The target is antibiotic biosynthesis monooxygenase from Pseudomonadota.

Target sequence: MTRDASYYTILVEFDLKPGCRTAFMPLMLENARSSLSDEPGCLVFDVLSRADDEERVVLYEVYRDKSAFDAHLRAPHFLSFDAAIGDYVAAKRVIELSMESPPSAVTM

Starting nanobody (VHH) binder, numbered sequentially along the chain: QVQLQESGGGLVQPGGSLRLSCAASGDLFDLYTVGWYRQSPGKQRELVATINISGNTKHVYSVKGRFTISRENAKNAWYLQMNSLKPEDTGVYYCHAKDYLDRESWGQGTQVTVSS

Here is the predicted structure of the unmutated complex.
Amino acid sequence: MTRDASYYTILVEFDLKPGCRTAFMPLMLENARSSLSDEPGCLVFDVLSRADDEERVVLYEVYRDKSAFDAHLRAPHFLSFDAAIGDYVAAKRVIELSMESPPSAVTM
Amino acid sequence: QVQLQESGGGLVQPGGSLRLSCAASGDLFDLYTVGWYRQSPGKQRELVATINISGNTKHVYSVKGRFTISRENAKNAWYLQMNSLKPEDTGVYYCHAKDYLDRESWGQGTQVTVSS
């Protein structure tokens, strides 16, 4: 019973290398903007920093389905972003989430 | 659920060359970071080389300039070209794939032996 209501939702955590926020954040924000602008299946792409450590960046992403997320991973703007950030990132974690309520964009 | 199968291992003299191949089954191969690890006798499994979905490669220092990783997404395959082989390169070589969620798949391993 997950096929119709299952938006594909992830949380991404980046631990940046010391002093790399200034280089990383413009790239991340452009990737977020392009994802929302150019990908019909990208519904939410929020870029956040932890309030206690601005070098820990958090993404909240919602896609129409898994196929839409796979399309994001093939998008030229994502591939350019991914290729450019390696020297700025100490660690990355991706957490797959289950949507327990409708996403905010749907309820508005 | 990518299933991986290595080939191309064997016995070779110092200074020789080998080409390892990994064949992957399953979908979405172009969305994986792929690579090679090795385990030498009495040692822990160590990274040899990776190539990510953006095409960026990494090689450990001990093999840089001698080994080259490449991938062919159309064939669901990647390769390790190993040149100027040394006895310390002896070990079991494992192909490895990791999706964007860091879920890993491993091959069964292929033996590489470099001895005079």
């Amino acid at each position: 019973m997950t096929r119709d209501a299952s938006y594909y939702t992830i949380l991404v955590e980046f631990d940046l290398k010391p002093g790399c926020r200034t280089a990383f954040m413009p790239l991340m924000l452009e990737n977020a903007r392009s994802s929302l602008s150019d990908e019909p299946g990208c519904l939410v792409f929020d870029v956040l920093s932890r309030a206690d450590d601005e070098e820990r960046v958090v993404l909240y992403e919602v896609y129409r389905d898994k196929s839409a997320f796979d399309a994001h991973l093939r998008a030229p703007h994502f591939l350019s972003f991914d290729a450019a950030i390696g020297d700025y990132v100490a660690a990355k974690r991706v957490i797959e989430l289950s949507m327990e309520s409708p996403p905010s964009a749907v309820t508005m | 659920q990518v299933q991986l199968q290595e080939s191309g291992g064997g016995l070779v003299q110092p200074g020789g060359s080998l080409r390892l191949s990994c064949a992957a089954s399953g979908d979405l191969f172009d969305l994986y970071t792929v690579g090679w690890y090795r385990q030498s006798p009495g040692k822990q499994r160590e990274l040899v080389a990776t190539i990510n979905i953006s095409g960026n490669t990494k090689h450990v220092y001990s093999v840089k300039g001698r080994f080259t990783i490449s991938r062919e997404n159309a064939k669901n395959a990647w390769y390790l070209q190993m040149n100027s082989l040394k006895p310390e390169d002896t070990g079991v070589y494992y192909c490895h794939a990791k999706d964007y969620l860091d879920r890993e798949s491993w091959g069964q391993g292929t033996q590489v032996t470099v001895s005079s």

All structures and binding outcomes here come from computation, not from experiment.

## Step 1: Position 100

What happens on changing the binder's tyrosine 100 to leucine, in CDR3?

Predicted affinity decreases sharply. In the starting design, Tyr100 rests against the target's Phe69, Leu73, Phe78, Lys92 and Val94, a largely nonpolar patch spanning helix and strand. With leucine, the calculation finds no reliable placement for the binder, which suggests that a smaller aliphatic group cannot replace the broad ring. The starting design remains the incumbent, the best so far and the basis for the next mutation.

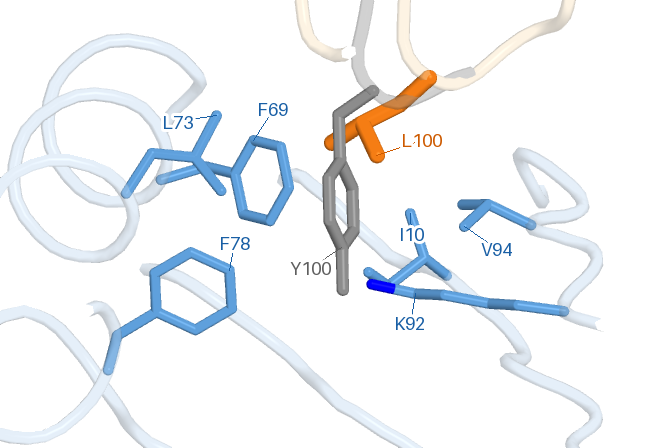
Tyrosine 100 (old side chain, gray) to leucine (new, orange), with target residues including Phe69, Leu73 and Phe78 in blue. Here and below, any dashes link polar atoms that lie close in one sampled model; the discussion ignores those that don't recur across predictions.

## Step 2: Positions 54 and 102

How does the binder fare with serine 54 to tryptophan in CDR2 and aspartate 102 to tyrosine in CDR3?

The pair is strongly disfavored by the calculation. Ser54 hydrogen-bonds to the target's Asp82 and lies against it and Ala83, while Asp102 only grazes target Lys92. The variant has no dependable bound model. Crowding by a large ring is plausible, but neither mutation can be singled out.

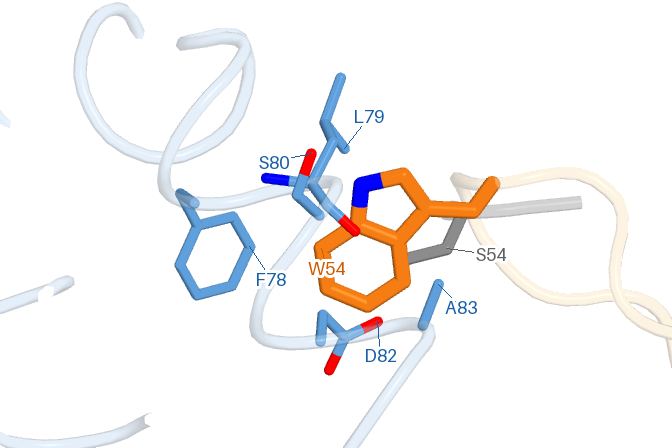
Serine 54 to tryptophan, overlaid on the earlier design's pose, near target Leu79, Asp82 and Ala83.

## Step 3: Position 28

What does leucine 28 to lysine do in the binder's CDR1?

It is expected to enhance affinity. Leucine lies against the target's Asp70 but offers nothing to its negative charge. Lysine keeps that contact and adds a salt bridge, which apparently outweighs having the target's positive Lys66 nearby. The Lys28 design becomes the incumbent.

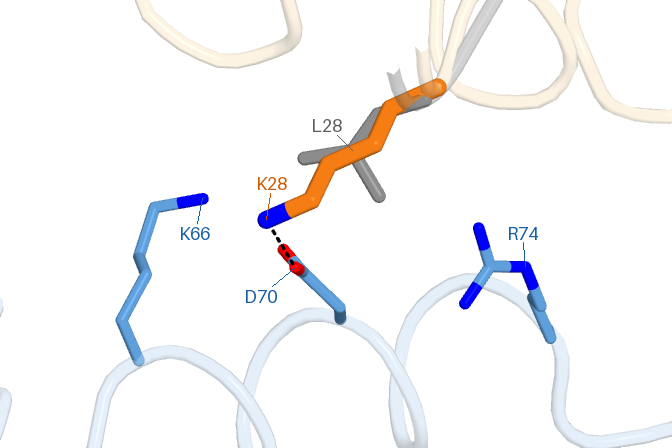
Leucine 28 to lysine, with target Lys66, Asp70 and Arg74.

## Step 4: Positions 31 and 100

What follows from leucine 31 to isoleucine in CDR1, together with tyrosine 100 to lysine?

The combination is predicted to be very damaging. The incumbent's Leu31 nestles against target Asp70, Leu73 and Arg74, and its Tyr100 covers the nonpolar patch while making a backbone hydrogen bond to target Lys92. No convincing complex emerges for the variant. Altered branching, a charge replacing the ring, or both could be responsible.

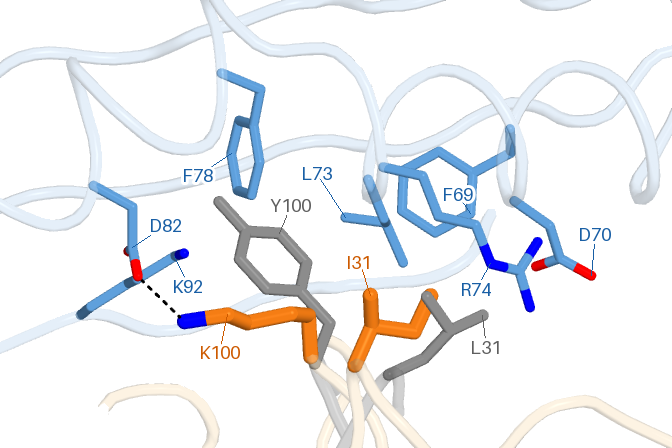
Leucine 31 to isoleucine and tyrosine 100 to lysine, with target Phe69, Leu73, Arg74 and Phe78.

## Step 5: Positions 54 and 100

How do serine 54 to glutamine and tyrosine 100 to leucine behave together?

Predicted affinity decreases greatly, and the binder's position becomes uncertain. The incumbent's Ser54 touches target Leu79, Asp82 and Ala83 and hydrogen-bonds to Asp82. Leucine at 100 was very damaging alone in step 1, so losing the ring may be explanation enough, leaving glutamine's effect unknown.

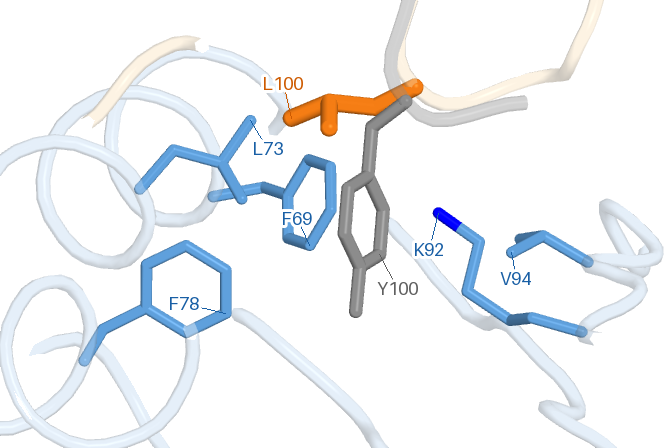
Tyrosine 100 to leucine, overlaid on the earlier design's pose, beside target Phe69, Leu73 and Phe78.

## Step 6: Position 53

What is the effect of isoleucine 53 to proline in CDR2?

The calculation strongly disfavors it. Ile53 makes hydrophobic contact with the target's Phe78 and Leu79, whereas proline only brushes Leu79. The binder's neighboring Ser54 gains a hydrogen bond to the Leu79 backbone, but loses its packing there and both its packing and hydrogen bond with target Asp82. Proline probably removes useful surface and also distorts the loop.

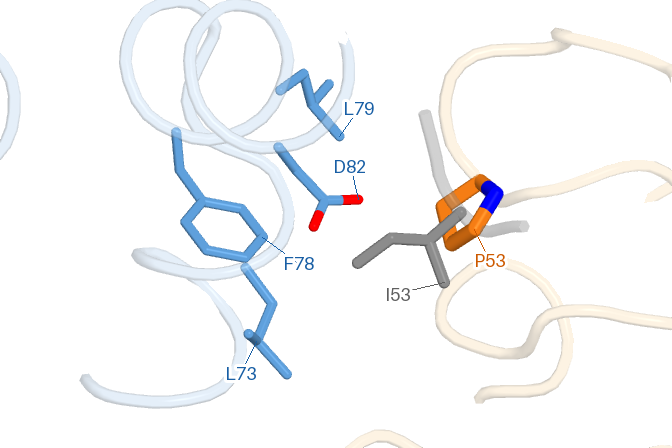
Isoleucine 53 to proline, with target Leu73, Phe78, Leu79 and Asp82.

## Step 7: Positions 30 and 103

What comes of aspartate 30 to valine in CDR1 plus arginine 103 to glutamine in CDR3?

Together they are expected to reduce affinity severely. In the incumbent, Asp30 forms a salt bridge with target Arg74, and Arg103 forms another with target Glu96. Neutral replacements cannot keep these charge pairs, which may be why the variant has no well-defined binding mode. The cost cannot be divided between them.

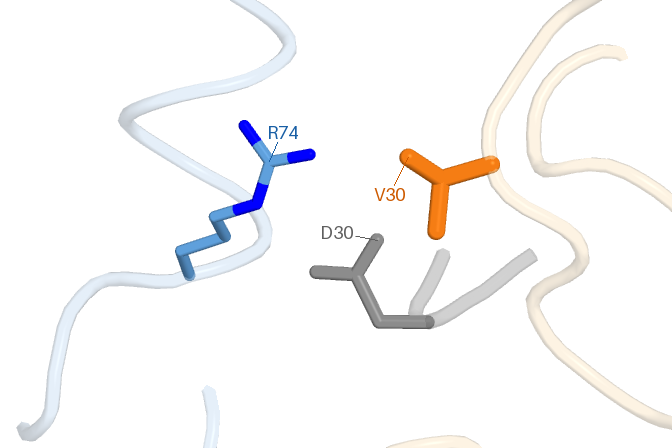
Aspartate 30 to valine, overlaid on the earlier design's pose, next to target Arg74.

## Step 8: Position 53

How does the design respond to isoleucine 53 to alanine?

Predicted affinity decreases steeply, and no trustworthy bound arrangement is found. Alanine offers only a methyl group where isoleucine reaches the target's Phe78 and Leu79. Since alanine lacks proline's backbone constraint, the result points to a need for the hydrophobic side chain itself.

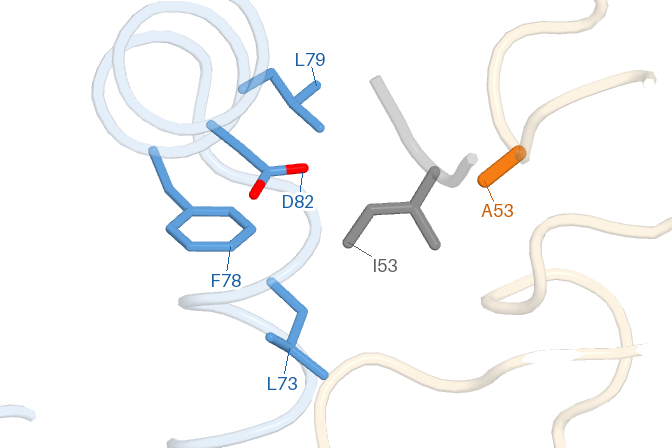
Isoleucine 53 to alanine, with target Phe78 and Leu79 among the residues shown.

## Step 9: Positions 31 and 101

What if leucine 31 to glutamine is combined with leucine 101 to isoleucine in CDR3?

This is predicted to be highly damaging. The binder's Leu31 contacts target Asp70, Leu73 and Arg74, and its Leu101 lies on the target strand at Val94 and Glu96. The variant cannot be placed with confidence. Glutamine adds polarity and isoleucine changes shape, and either might spoil a close fit.

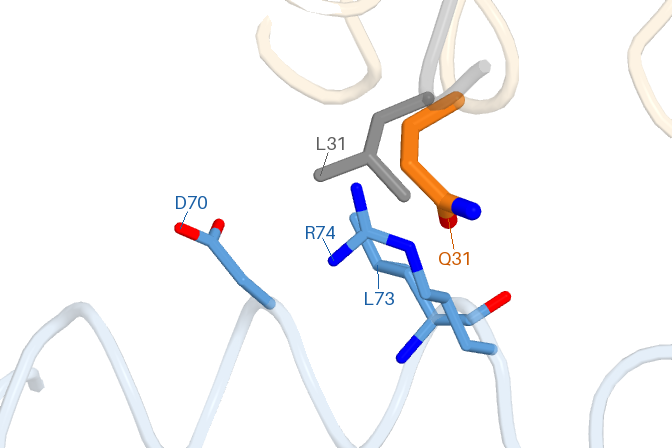
Leucine 31 to glutamine, with target Asp70, Leu73 and Arg74.

## Step 10: Position 54

Where does serine 54 to aspartate leave the binder?

The mutation is predicted to be tolerated, with little change either way. Aspartate keeps contact with target Leu79, Asp82 and Ala83, and hydrogen-bonds to the Ala83 backbone instead of to Asp82, whose like charge is now close. The binder's Ile53 loses contact with target Leu79, and its Tyr100 loses the backbone hydrogen bond to target Lys92. Gains and losses seem to balance, and the incumbent keeps serine.

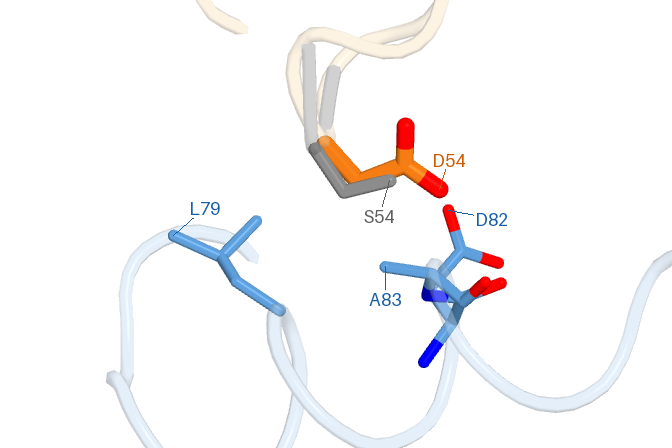
Serine 54 to aspartate, with target Leu79, Asp82 and Ala83.

## Step 11: Position 31

What does the calculation make of leucine 31 to tryptophan?

It is heavily disfavored. Tryptophan holds no stable contact where leucine fits against target Asp70, Leu73 and Arg74, and the salt bridges from binder Lys28 to Asp70 and binder Asp30 to Arg74 disappear. Asp30 instead pairs with target Lys66, close to the like-charged Asp70, and binder Tyr32 gains a hydrogen bond to target Asp82. The ring appears too large for the site, upsetting its CDR1 neighbors.

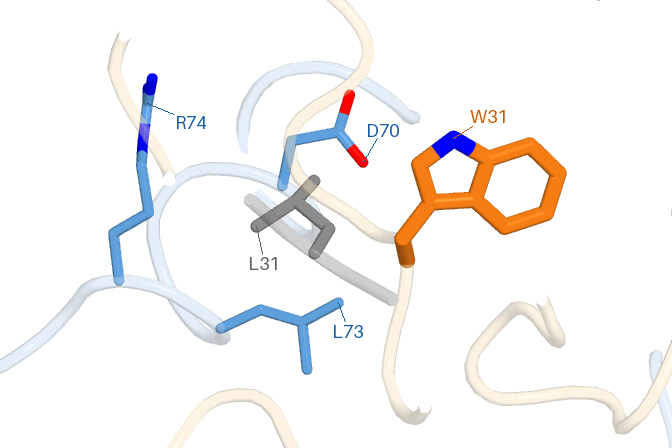
Leucine 31 to tryptophan, shown with target Asp70, Leu73 and Arg74.

## Step 12: Position 53

What results from isoleucine 53 to valine?

Predicted affinity decreases, though less than with proline or alanine. Valine, one carbon smaller, still touches target Leu79 but no longer reaches Phe78. The binder's Ser54 also trades its packing against target Leu79 and Asp82 for a hydrogen bond to the Leu79 backbone. Reach seems to matter here as well as hydrophobicity.

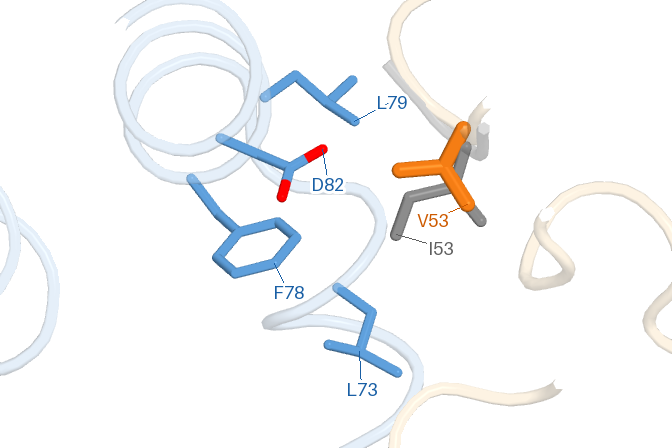
Isoleucine 53 to valine, with target Leu73, Phe78, Leu79 and Asp82.

## Step 13: Positions 53 and 103

How does isoleucine 53 to threonine fare alongside arginine 103 to lysine?

The pair is expected to reduce affinity greatly. Threonine loses target Phe78 and scarcely meets Leu79. Lysine, although still positive, does not maintain arginine's salt bridge to target Glu96. The binder's Ser54 also stops packing against target Asp82, and its Tyr100 exchanges the backbone hydrogen bond to target Lys92 for another to the same residue. Both mutated sites lose contacts, so both may contribute.

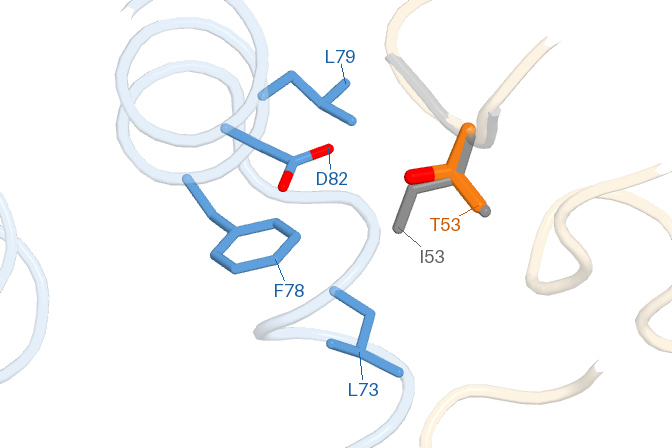
Isoleucine 53 to threonine, with target residues including Phe78 and Leu79.

## Step 14: Position 100

What happens with tyrosine 100 to glutamate?

The calculation disfavors it. Glutamate still lies against target Phe69 and Leu73 and forms a salt bridge with Lys66, but gives up tyrosine's contacts with Phe78, Lys92 and Val94. The new charge pair may explain why the penalty is milder than for leucine, yet it apparently does not repay the loss of the ring.

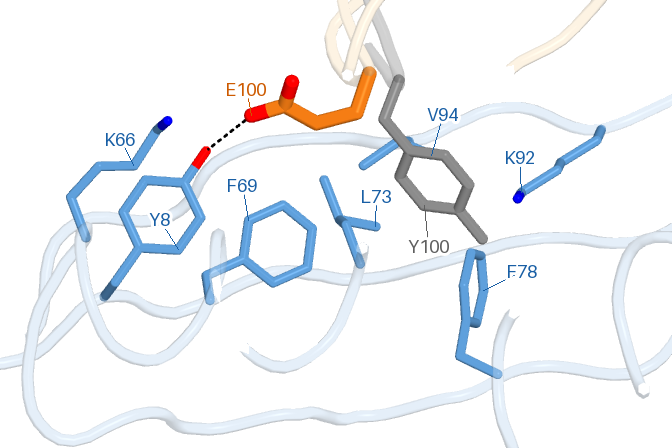
Tyrosine 100 to glutamate, with target Lys66, Phe69, Leu73, Phe78 and Lys92.

## Step 15: Positions 31 and 54

What is the result of pairing leucine 31 to lysine with serine 54 to aspartate?

Predicted affinity decreases sharply, with no credible model of the complex. Aspartate 54 alone was tolerated in step 10, so suspicion falls on lysine, although a joint effect is possible. It would put a positive charge where leucine meets the target's nonpolar Leu73 and positive Arg74.

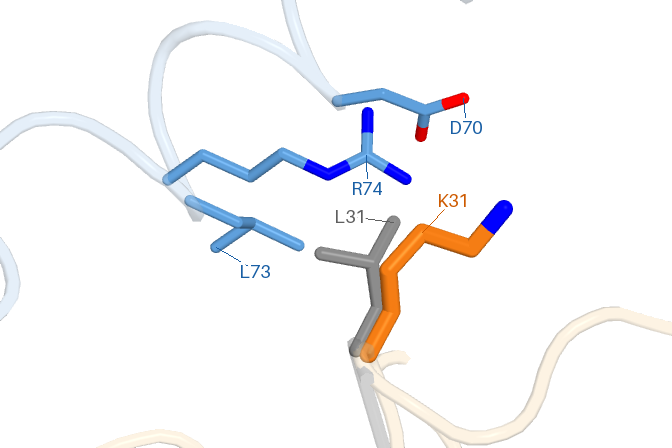
Leucine 31 to lysine, overlaid on the earlier design's pose, near target Asp70, Leu73 and Arg74.

## Step 16: Positions 53 and 100

What do isoleucine 53 to proline and tyrosine 100 to threonine do together?

They are predicted to be severely damaging, and the binder shifts on the target. Pro53 retains only target Leu79, and Thr100 only target Leu73, so neither covers Phe78. The binder's Ser54 loses its hold on target Leu79 and Asp82. Its Asp102 gains packing and a salt bridge with target Lys92, seemingly too little to compensate.

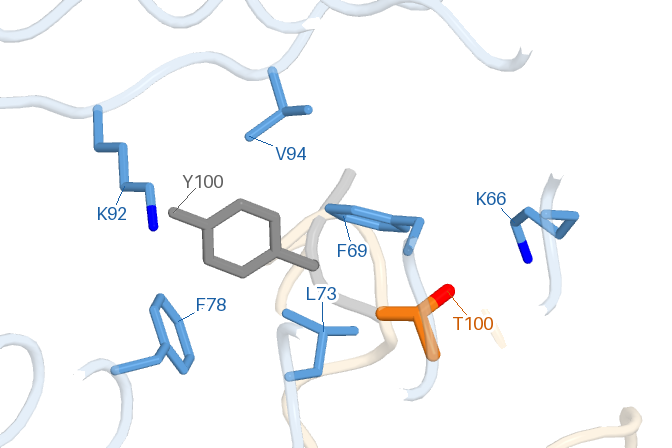
Tyrosine 100 to threonine, with target Phe69, Leu73, Phe78 and Lys92.

## Step 17: Positions 100 and 103

How does tyrosine 100 to glutamate perform with arginine 103 to glycine?

The combination is strongly disfavored by the calculation. Glu100 again touches target Phe69 and Leu73, this time pairing with Lys92, while glycine forfeits the salt bridge to target Glu96. The drop exceeds that for glutamate alone, suggesting that Arg103 contributes through its charge or by keeping the loop less flexible.

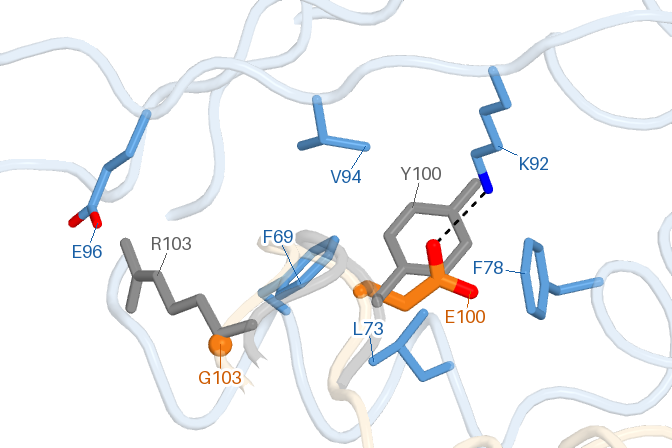
Tyrosine 100 to glutamate and arginine 103 to glycine, with target Phe69, Leu73, Lys92 and Glu96.

## Step 18: Positions 52 and 102

What follows from asparagine 52 to arginine in CDR2, together with aspartate 102 to asparagine?

Predicted affinity increases. Asn52 hardly reaches target Asp82, whereas arginine lies against it, forms a salt bridge and hydrogen-bonds to its backbone. Asn102 turns a glancing contact with target Lys92 into a hydrogen bond to that residue's backbone. The binder's Ser54 adds a backbone hydrogen bond to Asp82, while its Ile53 lets go of target Leu79. Either mutation or both may supply the gain, and both pass into the new incumbent.

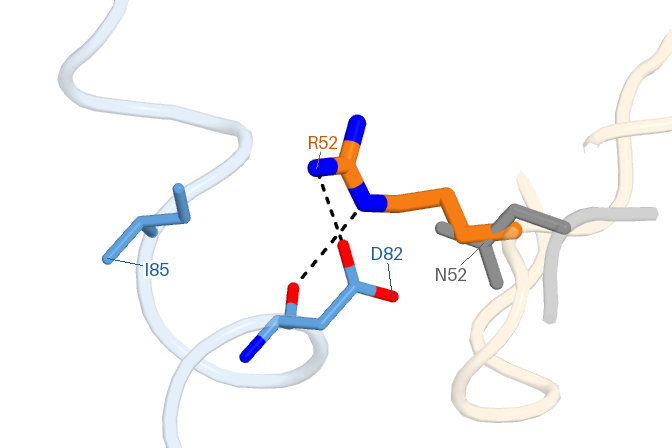
Asparagine 52 to arginine, with target Asp82 and Ile85.

## What the predictions favor

The best design overall carries leucine 28 to lysine, asparagine 52 to arginine and aspartate 102 to asparagine. The calculation strongly favors it over the start, with moderate confidence in the modelled interface.

Final sequence: QVQLQESGGGLVQPGGSLRLSCAASGDKFDLYTVGWYRQSPGKQRELVATIRISGNTKHVYSVKGRFTISRENAKNAWYLQMNSLKPEDTGVYYCHAKDYLNRESWGQGTQVTVSS

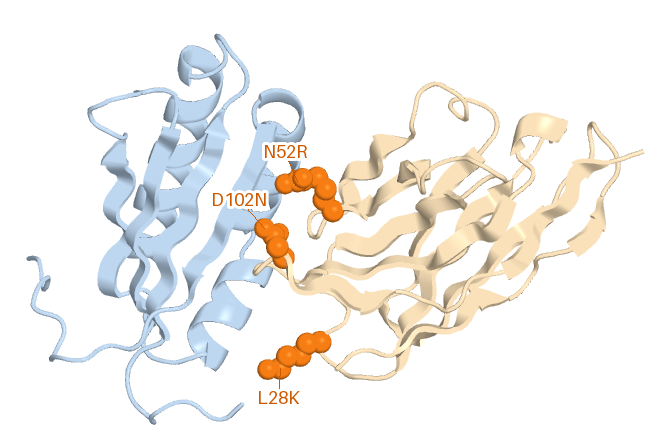
The whole final complex, with the target pale blue, the binder pale orange and side chains that differ from the start as orange spheres.

The predictions favor a closely fitted hydrophobic center. On the binder, that means tyrosine at 100 spanning target Phe69, Leu73, Phe78 and Val94, leucine at 31 against target Leu73, and isoleucine at 53. For Ile53, reaching target Phe78 appears to matter more than touching Leu79. The binder's Leu101 extends the packing to target Val94 and Glu96, though it is never tested alone.

Around this center, they favor complementary charges: binder Lys28 for target Asp70, binder Asp30 for target Arg74 and binder Arg52 for target Asp82. Arginine at 103 also seems worth keeping, although its bridge to target Glu96 is not among the final contacts. Compact polar residues at binder positions 54, 56 and 102 supply hydrogen bonds to target Asp82 and the backbones of Ala83 and Lys92, respectively.

The predictions argue against replacing the ring at 100, shortening the side chain or introducing proline at 53, and placing tryptophan or, probably, a positive charge at 31. Even a conservative mutation in the center can lower predicted affinity, whereas the gains come where a peripheral residue acquires a polar partner on the target.